Client: The target is a sensor protein from Thermotoga maritima: METAIITLSKDGRITEWNKKAEQLFGLKKENVLGRRLKDLPDFEEIGSVAESVFENKEPVFLNFYKFGERYFNIRFSPFRNAKTQLLEGVIITIDD

The starting nanobody is: QVQLQESGGGLVQAGGSLRLSCAASGSTLSKYFTGWYRQAPGKEREFVATILGSSYRNYADSVKGRFTISRDNAKNTVYLQMNSLKPEDTAVYYCAVSKKHDLRGVPTADYWGQGTQVTVSS

Predicted complex (target, then binder):
């Protein structure tokens, strides 16, 4: 899989961190699950955007986001429980 | 359909302060990337600052520590507080809104204001 996928709960805590995310960021899933994304080093801004997406209930995109020496395209999408239609969290996809 | 109205520009001595305002009608600013670009005579329009939601804020390196972007949701207005102004800050300042994409990249936005002149004298 060439896309890093990070999923956050409604309180901004990491619920999914796929293998590509482990490879790109050098952090193992078992060491980040349950932590707030904003609290990880270098993820303060990404976490803040995810918080805004959850509050506003609208997807957003960061184009050519500089992370270290690399540039990423980042999509933030809110998602809902299929039965209740309540917001459950935010999905973050990171390419490049 | 979003209309943006800037105010607060003017002439100020170096070291002084100005606060620019950008009032919006036709949509709620808190949902979108909102920010400021500036253009000096003979130069390309350049990014200054952007805000999204409660805590995402980003600044051009040239203004970090001197400029602060903020938003008043009740007034649907974004502000740029400009302190320690320098002659090189002289430019027309434009308010801009992007519904889905960060303003920091190429200076593309869904809506632009008309601009307000800021002139900083030595």
């Amino acid at each position: 899989m060439e896309t890093a996928i990070i999923t956050l709960s409604k309180d901004g805590r990491i619920t999914e961190w796929n293998k590509k995310a482990e490879q790109l960021f050098g952090l193992k899933k078992e060491n980040v699950l349950g932590r707030r994304l904003k609290d990880l080093p270098d993820f303060e801004e990404i976490g803040s955007v995810a918080e805004s997406v959850f509050e506003n209930k609208e997807p957003v995109f960061l184009n050519f986001y500089k992370f270290g020496e690399r540039y990423f395209n980042i999509r933030f999408s809110p998602f809902r429980n299929a039965k209740t239609q309540l917001l459950e969290g935010v999905i973050i996809t990171i390419d490049d | 359909q979003v209309q943006l109205q800037e105010s607060g520009g003017g002439l100020v001595q170096a070291g002084g302060s100005l606060r620019l305002s950008c009032a919006a009608s036709g949509s709620t600013l808190s949902k979108y990337f909102t920010g400021w670009y500036r253009q000096a005579p003979g130069k390309e329009r350049e990014f200054v600052a952007t805000i999204l939601g409660s805590s995402y804020r980003n600044y051009a390196d040239s203004v970090k520590g001197r400029f602060t972007i903020s938003r008043d949701n009740a007034k649907n207005t974004v502000y740029l507080q400009m302190n320690s102004l320098k002659p090189e800050d002289t430019a027309v300042y434009y308010c801009a809104v992007s519904k889905k994409h960060d303003l920091r990249g190429v200076p593309t936005a869904d809506y632009w204001g008309q601009g307000t002149q800021v002139t900083v004298s030595s």

Consultant: All structures and binding outcomes here come from computation, not measurement.

Client: Numbering sequentially along each chain, the first trial changes the binder's F to L at position 33 and L to Y at position 52. What happens?

Consultant: Predicted binding is reduced, so the starting design remains our baseline. Binder F33 in CDR1 rests on target V60 and L62, and binder L52 in CDR2 on target V49 and S52. The variant cannot be placed reliably, and neither change can be blamed alone.

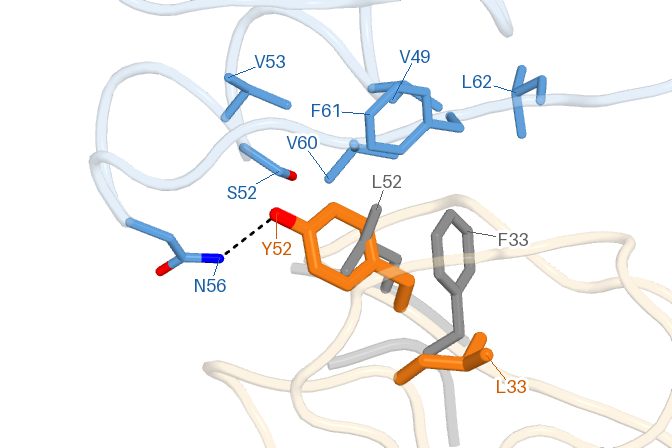
Changes L to Y at position 52 and F to L at position 33, with old side chains gray, new ones orange and target residues, including V49, S52, V60 and L62, blue. Throughout, dashed lines are the polar contacts of just the one model drawn; a bond that most other predictions lack is treated as absent in the text.

Client: What about S to G at position 54?

Consultant: Predicted binding is essentially unchanged. Serine only grazes target E51 and glycine only grazes target S48, so little seems at stake. Serine stays.

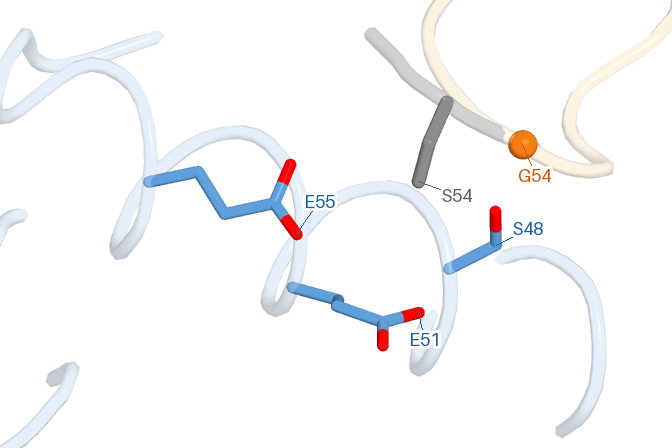
S to G at position 54, near target S48, E51 and E55.

Client: And S to T at position 55?

Consultant: It makes no clear difference to predicted binding. Serine brushes target K38 and S48, while threonine hydrogen-bonds to S48 without evident benefit. The baseline stands.

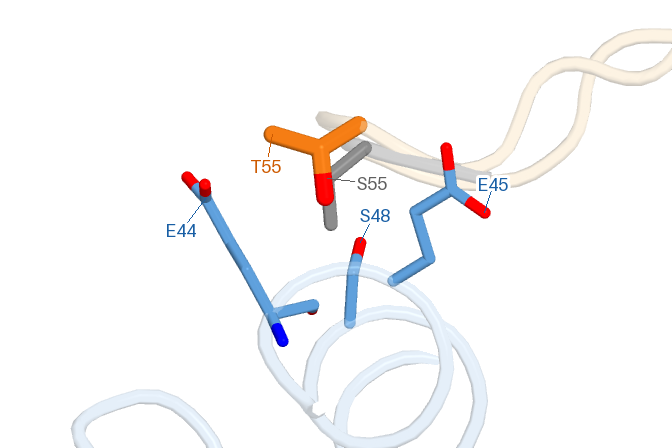
S to T at position 55, with the old binder overlaid on the new pose, near target E44, E45 and S48.

Client: How about L to I at position 52 with K to G at position 100?

Consultant: That is a poorer predicted binder. In the baseline, the leucine contacts target V49 and S52, and the lysine lies against target F61, their backbones hydrogen-bonded. The variant has no dependable pose. Isoleucine's earlier branching or glycine's flexibility could be responsible.

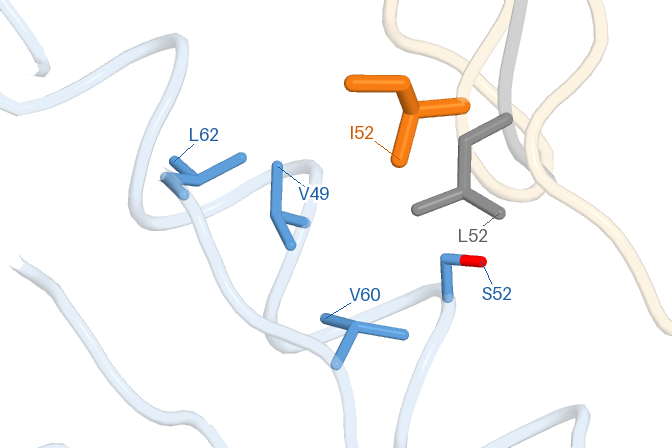
L to I at position 52, overlaid on the earlier pose, near target V49, S52, V60 and L62.

Client: What does N to D at position 58 do?

Consultant: It is predicted to strengthen binding greatly, and becomes the baseline. Neither residue steadily touches the target, so direct contacts don't explain the gain. The pose shifts, however: backbone hydrogen bonds to target F61 pass from binder K100 and D102 to K99 and H101, and binder K31 meets target E58. CDR3 may pair better with the target's strand in this register.

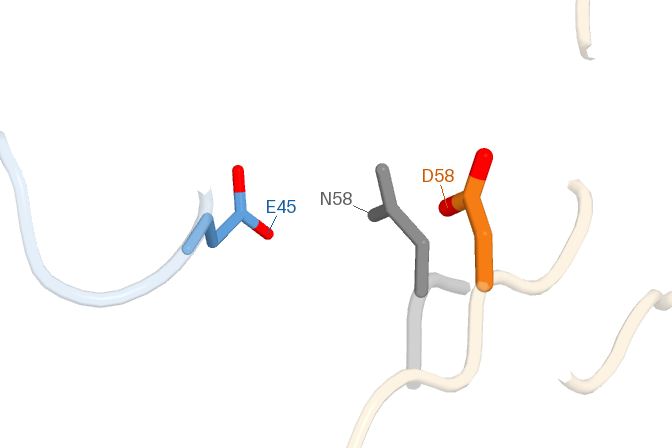
N to D at position 58, near target E45.

Client: Then K to L at position 99?

Consultant: Predicted binding is sharply reduced. The lysine bonds to target F61 through its backbone, which leucine could also do, yet the variant finds no convincing pose. That suggests the side chain matters too.

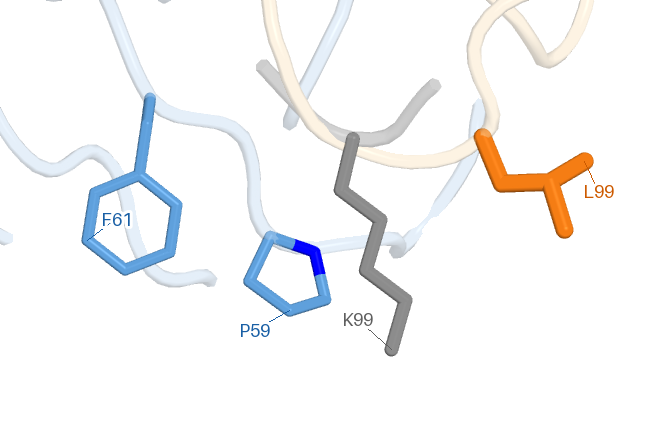
K to L at position 99, near target P59 and F61.

Client: What of Y to F at position 56 with L to M at position 103?

Consultant: The pair improves predicted binding, and both join the baseline. Tyrosine touches target E45 and V49, whereas phenylalanine, lacking the hydroxyl, keeps only the nonpolar V49. Methionine retains leucine's backbone bond to target N63 and contact with Y65, but trades target L62 for F64. A flexible side chain may suit those aromatic rings, though either change could supply the gain.

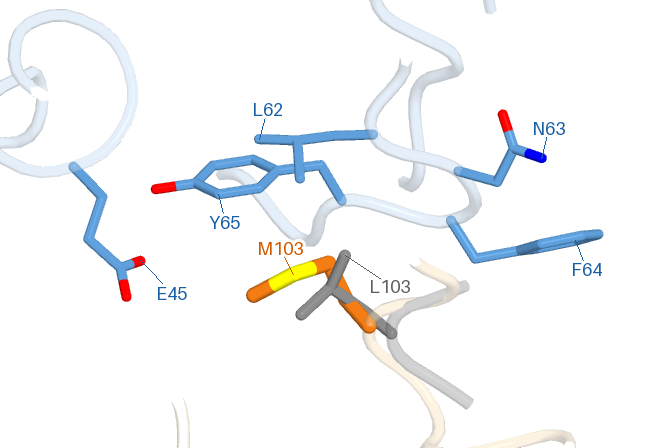
L to M at position 103, near target L62, N63, F64 and Y65.

Client: And F to N at position 56 with K to M at position 99?

Consultant: This is a much poorer predicted binder, with no reliable placement. Asparagine removes the ring covering target V49. Methionine cannot form the salt bridge that binder K99 makes with target E58 in this baseline. Either loss could matter.

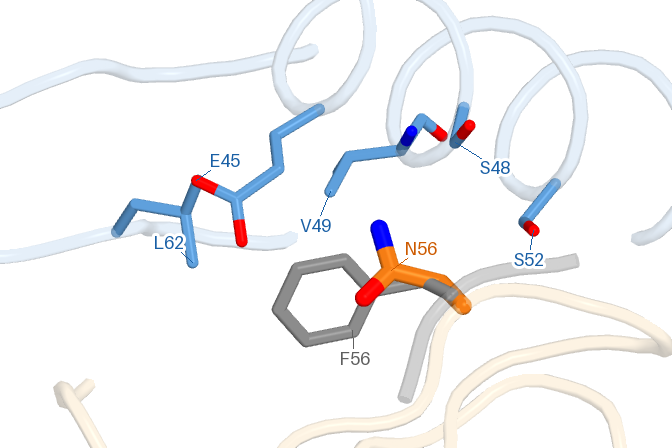
F to N at position 56, overlaid on the earlier pose, near target E45, S48 and V49.

Client: How does K to F at position 99 fare?

Consultant: It is predicted to weaken binding severely. Lysine's salt bridge to target E58 and backbone bond to target F61 disappear, and phenylalanine makes no lasting contact. Binder L52 also loses its hold on target V60. Nonpolar side chains seem poor substitutes for this lysine.

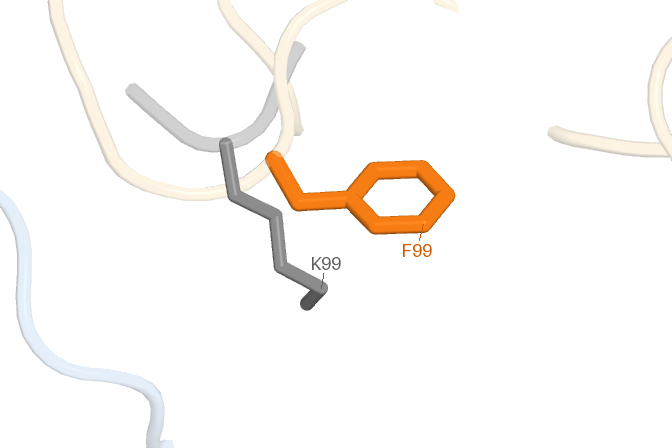
K to F at position 99, with the old binder overlaid on the new pose and no target residue close enough to draw.

Client: What about S to F at position 55?

Consultant: It gives a better predicted binder and is carried forward. Serine's hydrogen bond to target E51 gives way to a ring lying across target S48, E51 and S52, plus a backbone hydrogen bond to S52. Binder S54 also gains a backbone bond to target E55. Broader coverage of the helix probably outweighs the lost bond.

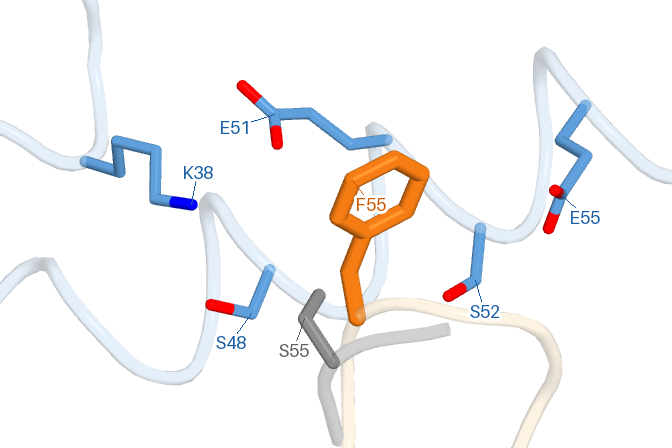
S to F at position 55, near target S48, E51, S52 and E55.

Client: And D to N at position 102?

Consultant: Predicted binding is reduced. Aspartate only skims target N63 and F64, while asparagine hydrogen-bonds to the backbones of target F61 and N63 and rests on L62. These added contacts don't explain the decline.

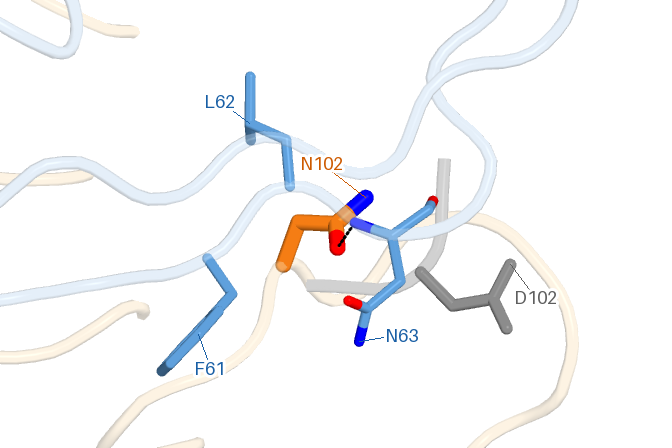
D to N at position 102, with the old binder overlaid on the new pose, near target F61, L62 and N63.

Client: What about D to P at position 102?

Consultant: That too is predicted to weaken binding. Proline hardly reaches target N63, and binder R104 moves from target F64 to Y71. Both replacements remove a negative charge, which may matter despite aspartate's sparse contacts.

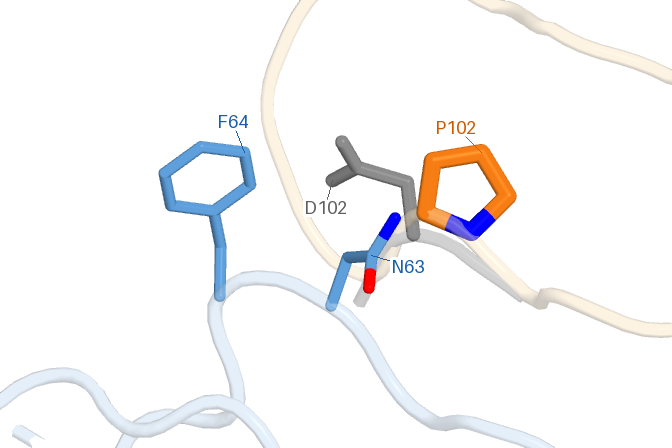
D to P at position 102, near target N63 and F64.

Client: Suppose L to F at position 52 accompanies D to N at position 102?

Consultant: Predicted binding falls steeply. Phenylalanine keeps leucine's contacts with target S52 and V60 and adds V49, but loses the backbone bond to S52. Binder F55 also stops resting on that serine, while the asparagine merely brushes target N63. Since the asparagine alone costs less, the bulkier ring probably adds harm.

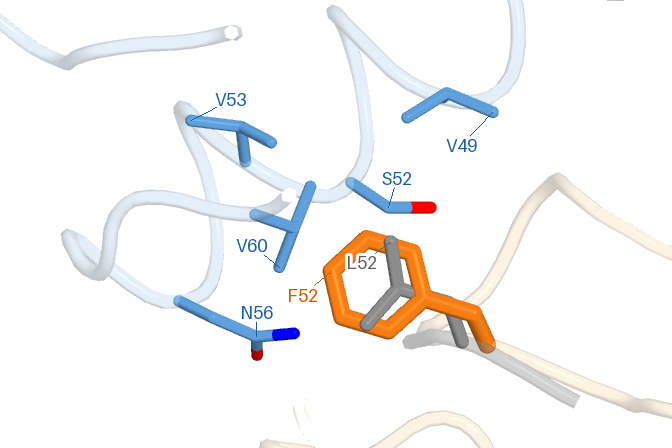
L to F at position 52, near target V49, S52 and V60.

Client: And F to L at position 33 by itself?

Consultant: It makes a far poorer predicted binder. Phenylalanine sits against target V60 and L62, which leucine scarcely reaches. This hydrophobic patch appears to need the larger side chain.

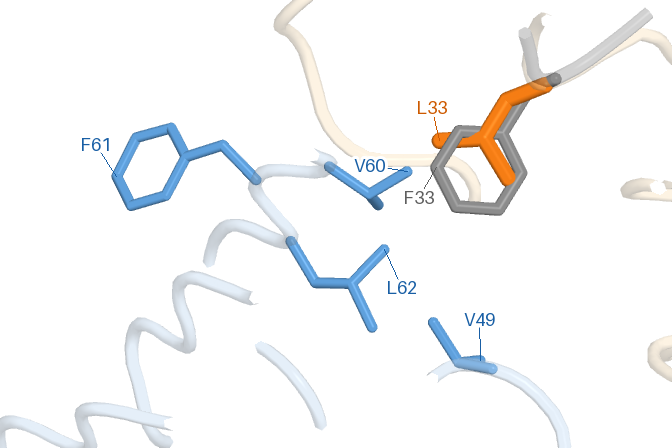
F to L at position 33, near target V60 and L62.

Client: How about F to I at position 56 with D to S at position 58?

Consultant: Predicted binding is greatly reduced, and the pose becomes uncertain. The ring on target S48 and V49 is gone, as is the aspartate that helped earlier. That aspartate lies near the like-charged target E45, but any relief from repulsion fails to rescue the pair. Their separate effects are unknown.

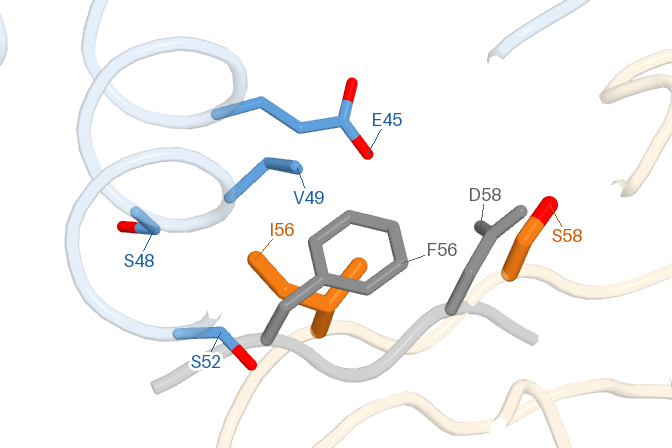
F to I at position 56 and D to S at position 58, near target E45, S48 and V49.

Client: What does G to A at position 53 do?

Consultant: It is predicted to weaken binding greatly. Glycine lightly touches target S52, E55 and N56, and with alanine no trustworthy pose emerges. The added methyl may crowd the helix or disfavor the loop's shape.

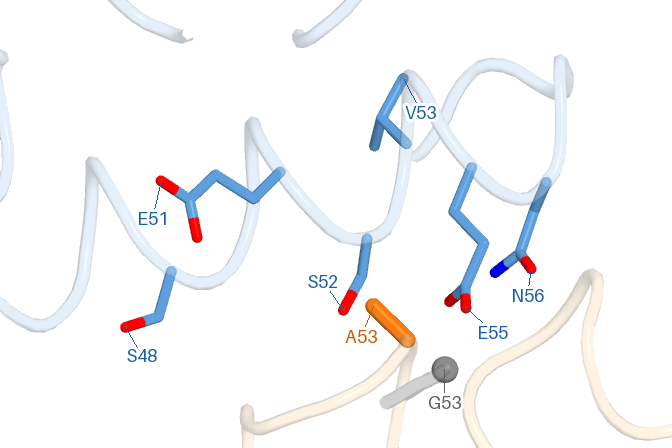
G to A at position 53, overlaid on the earlier pose, near target S52, E55 and N56.

Client: And F to Y at position 55?

Consultant: Predicted binding is about the same, so phenylalanine stays. Tyrosine preserves the contacts with target S48, E51 and S52 and adds E55. The shared ring seems to do the work.

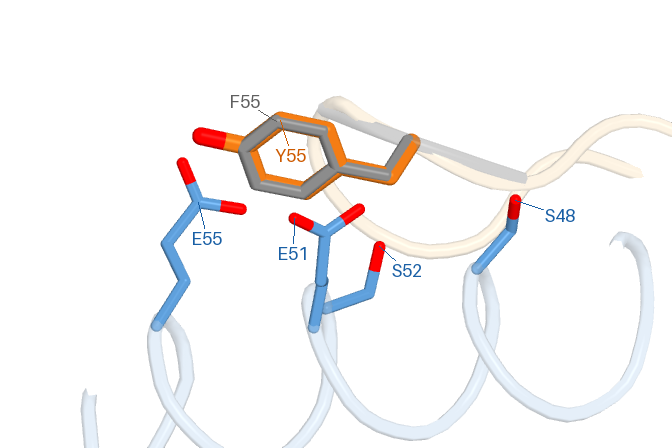
F to Y at position 55, near target S48, E51, S52 and E55.

Client: Which design is best overall?

Consultant: This one, a far better predicted binder than the start, with a confidently modelled interface: QVQLQESGGGLVQAGGSLRLSCAASGSTLSKYFTGWYRQAPGKEREFVATILGSFFRDYADSVKGRFTISRDNAKNTVYLQMNSLKPEDTAVYYCAVSKKHDMRGVPTADYWGQGTQVTVSS

It carries S to F at position 55, Y to F at position 56, N to D at position 58 and L to M at position 103.

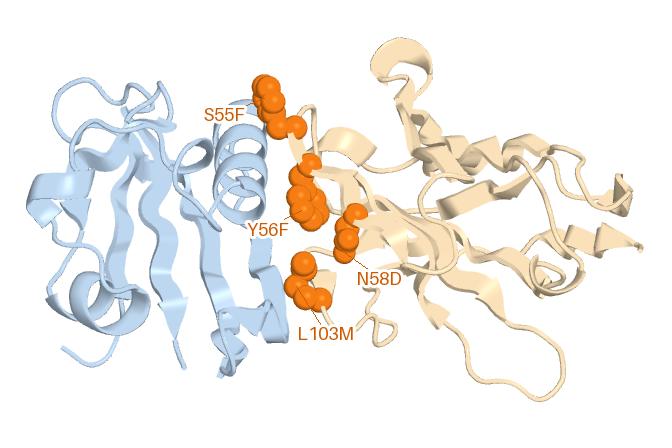
The final complex, with the target pale blue, the binder pale orange and side chains that differ from the start as orange spheres.

Client: So what does this target want from a binder?

Consultant: The predictions favor covering its helix with CDR2 while CDR3 pairs with its strand. In CDR2, they favor leucine at 52, glycine at 53 and an aromatic ring at 55. Aspartate at 58 brings the largest gain, apparently indirectly. In CDR1, phenylalanine at 33 covers target V60 and L62.

In CDR3, binder K99, H101 and M103 make backbone bonds to target F61 and N63, with lysine preferred at 99 and aspartate at 102. Binder F56 and M103 are supported only as a pair.

On the binder, the predictions argue against nonpolar residues at 99, shrinking 33, enlarging 52 or 53, and replacing the aspartate at 102, even when the replacement adds contacts.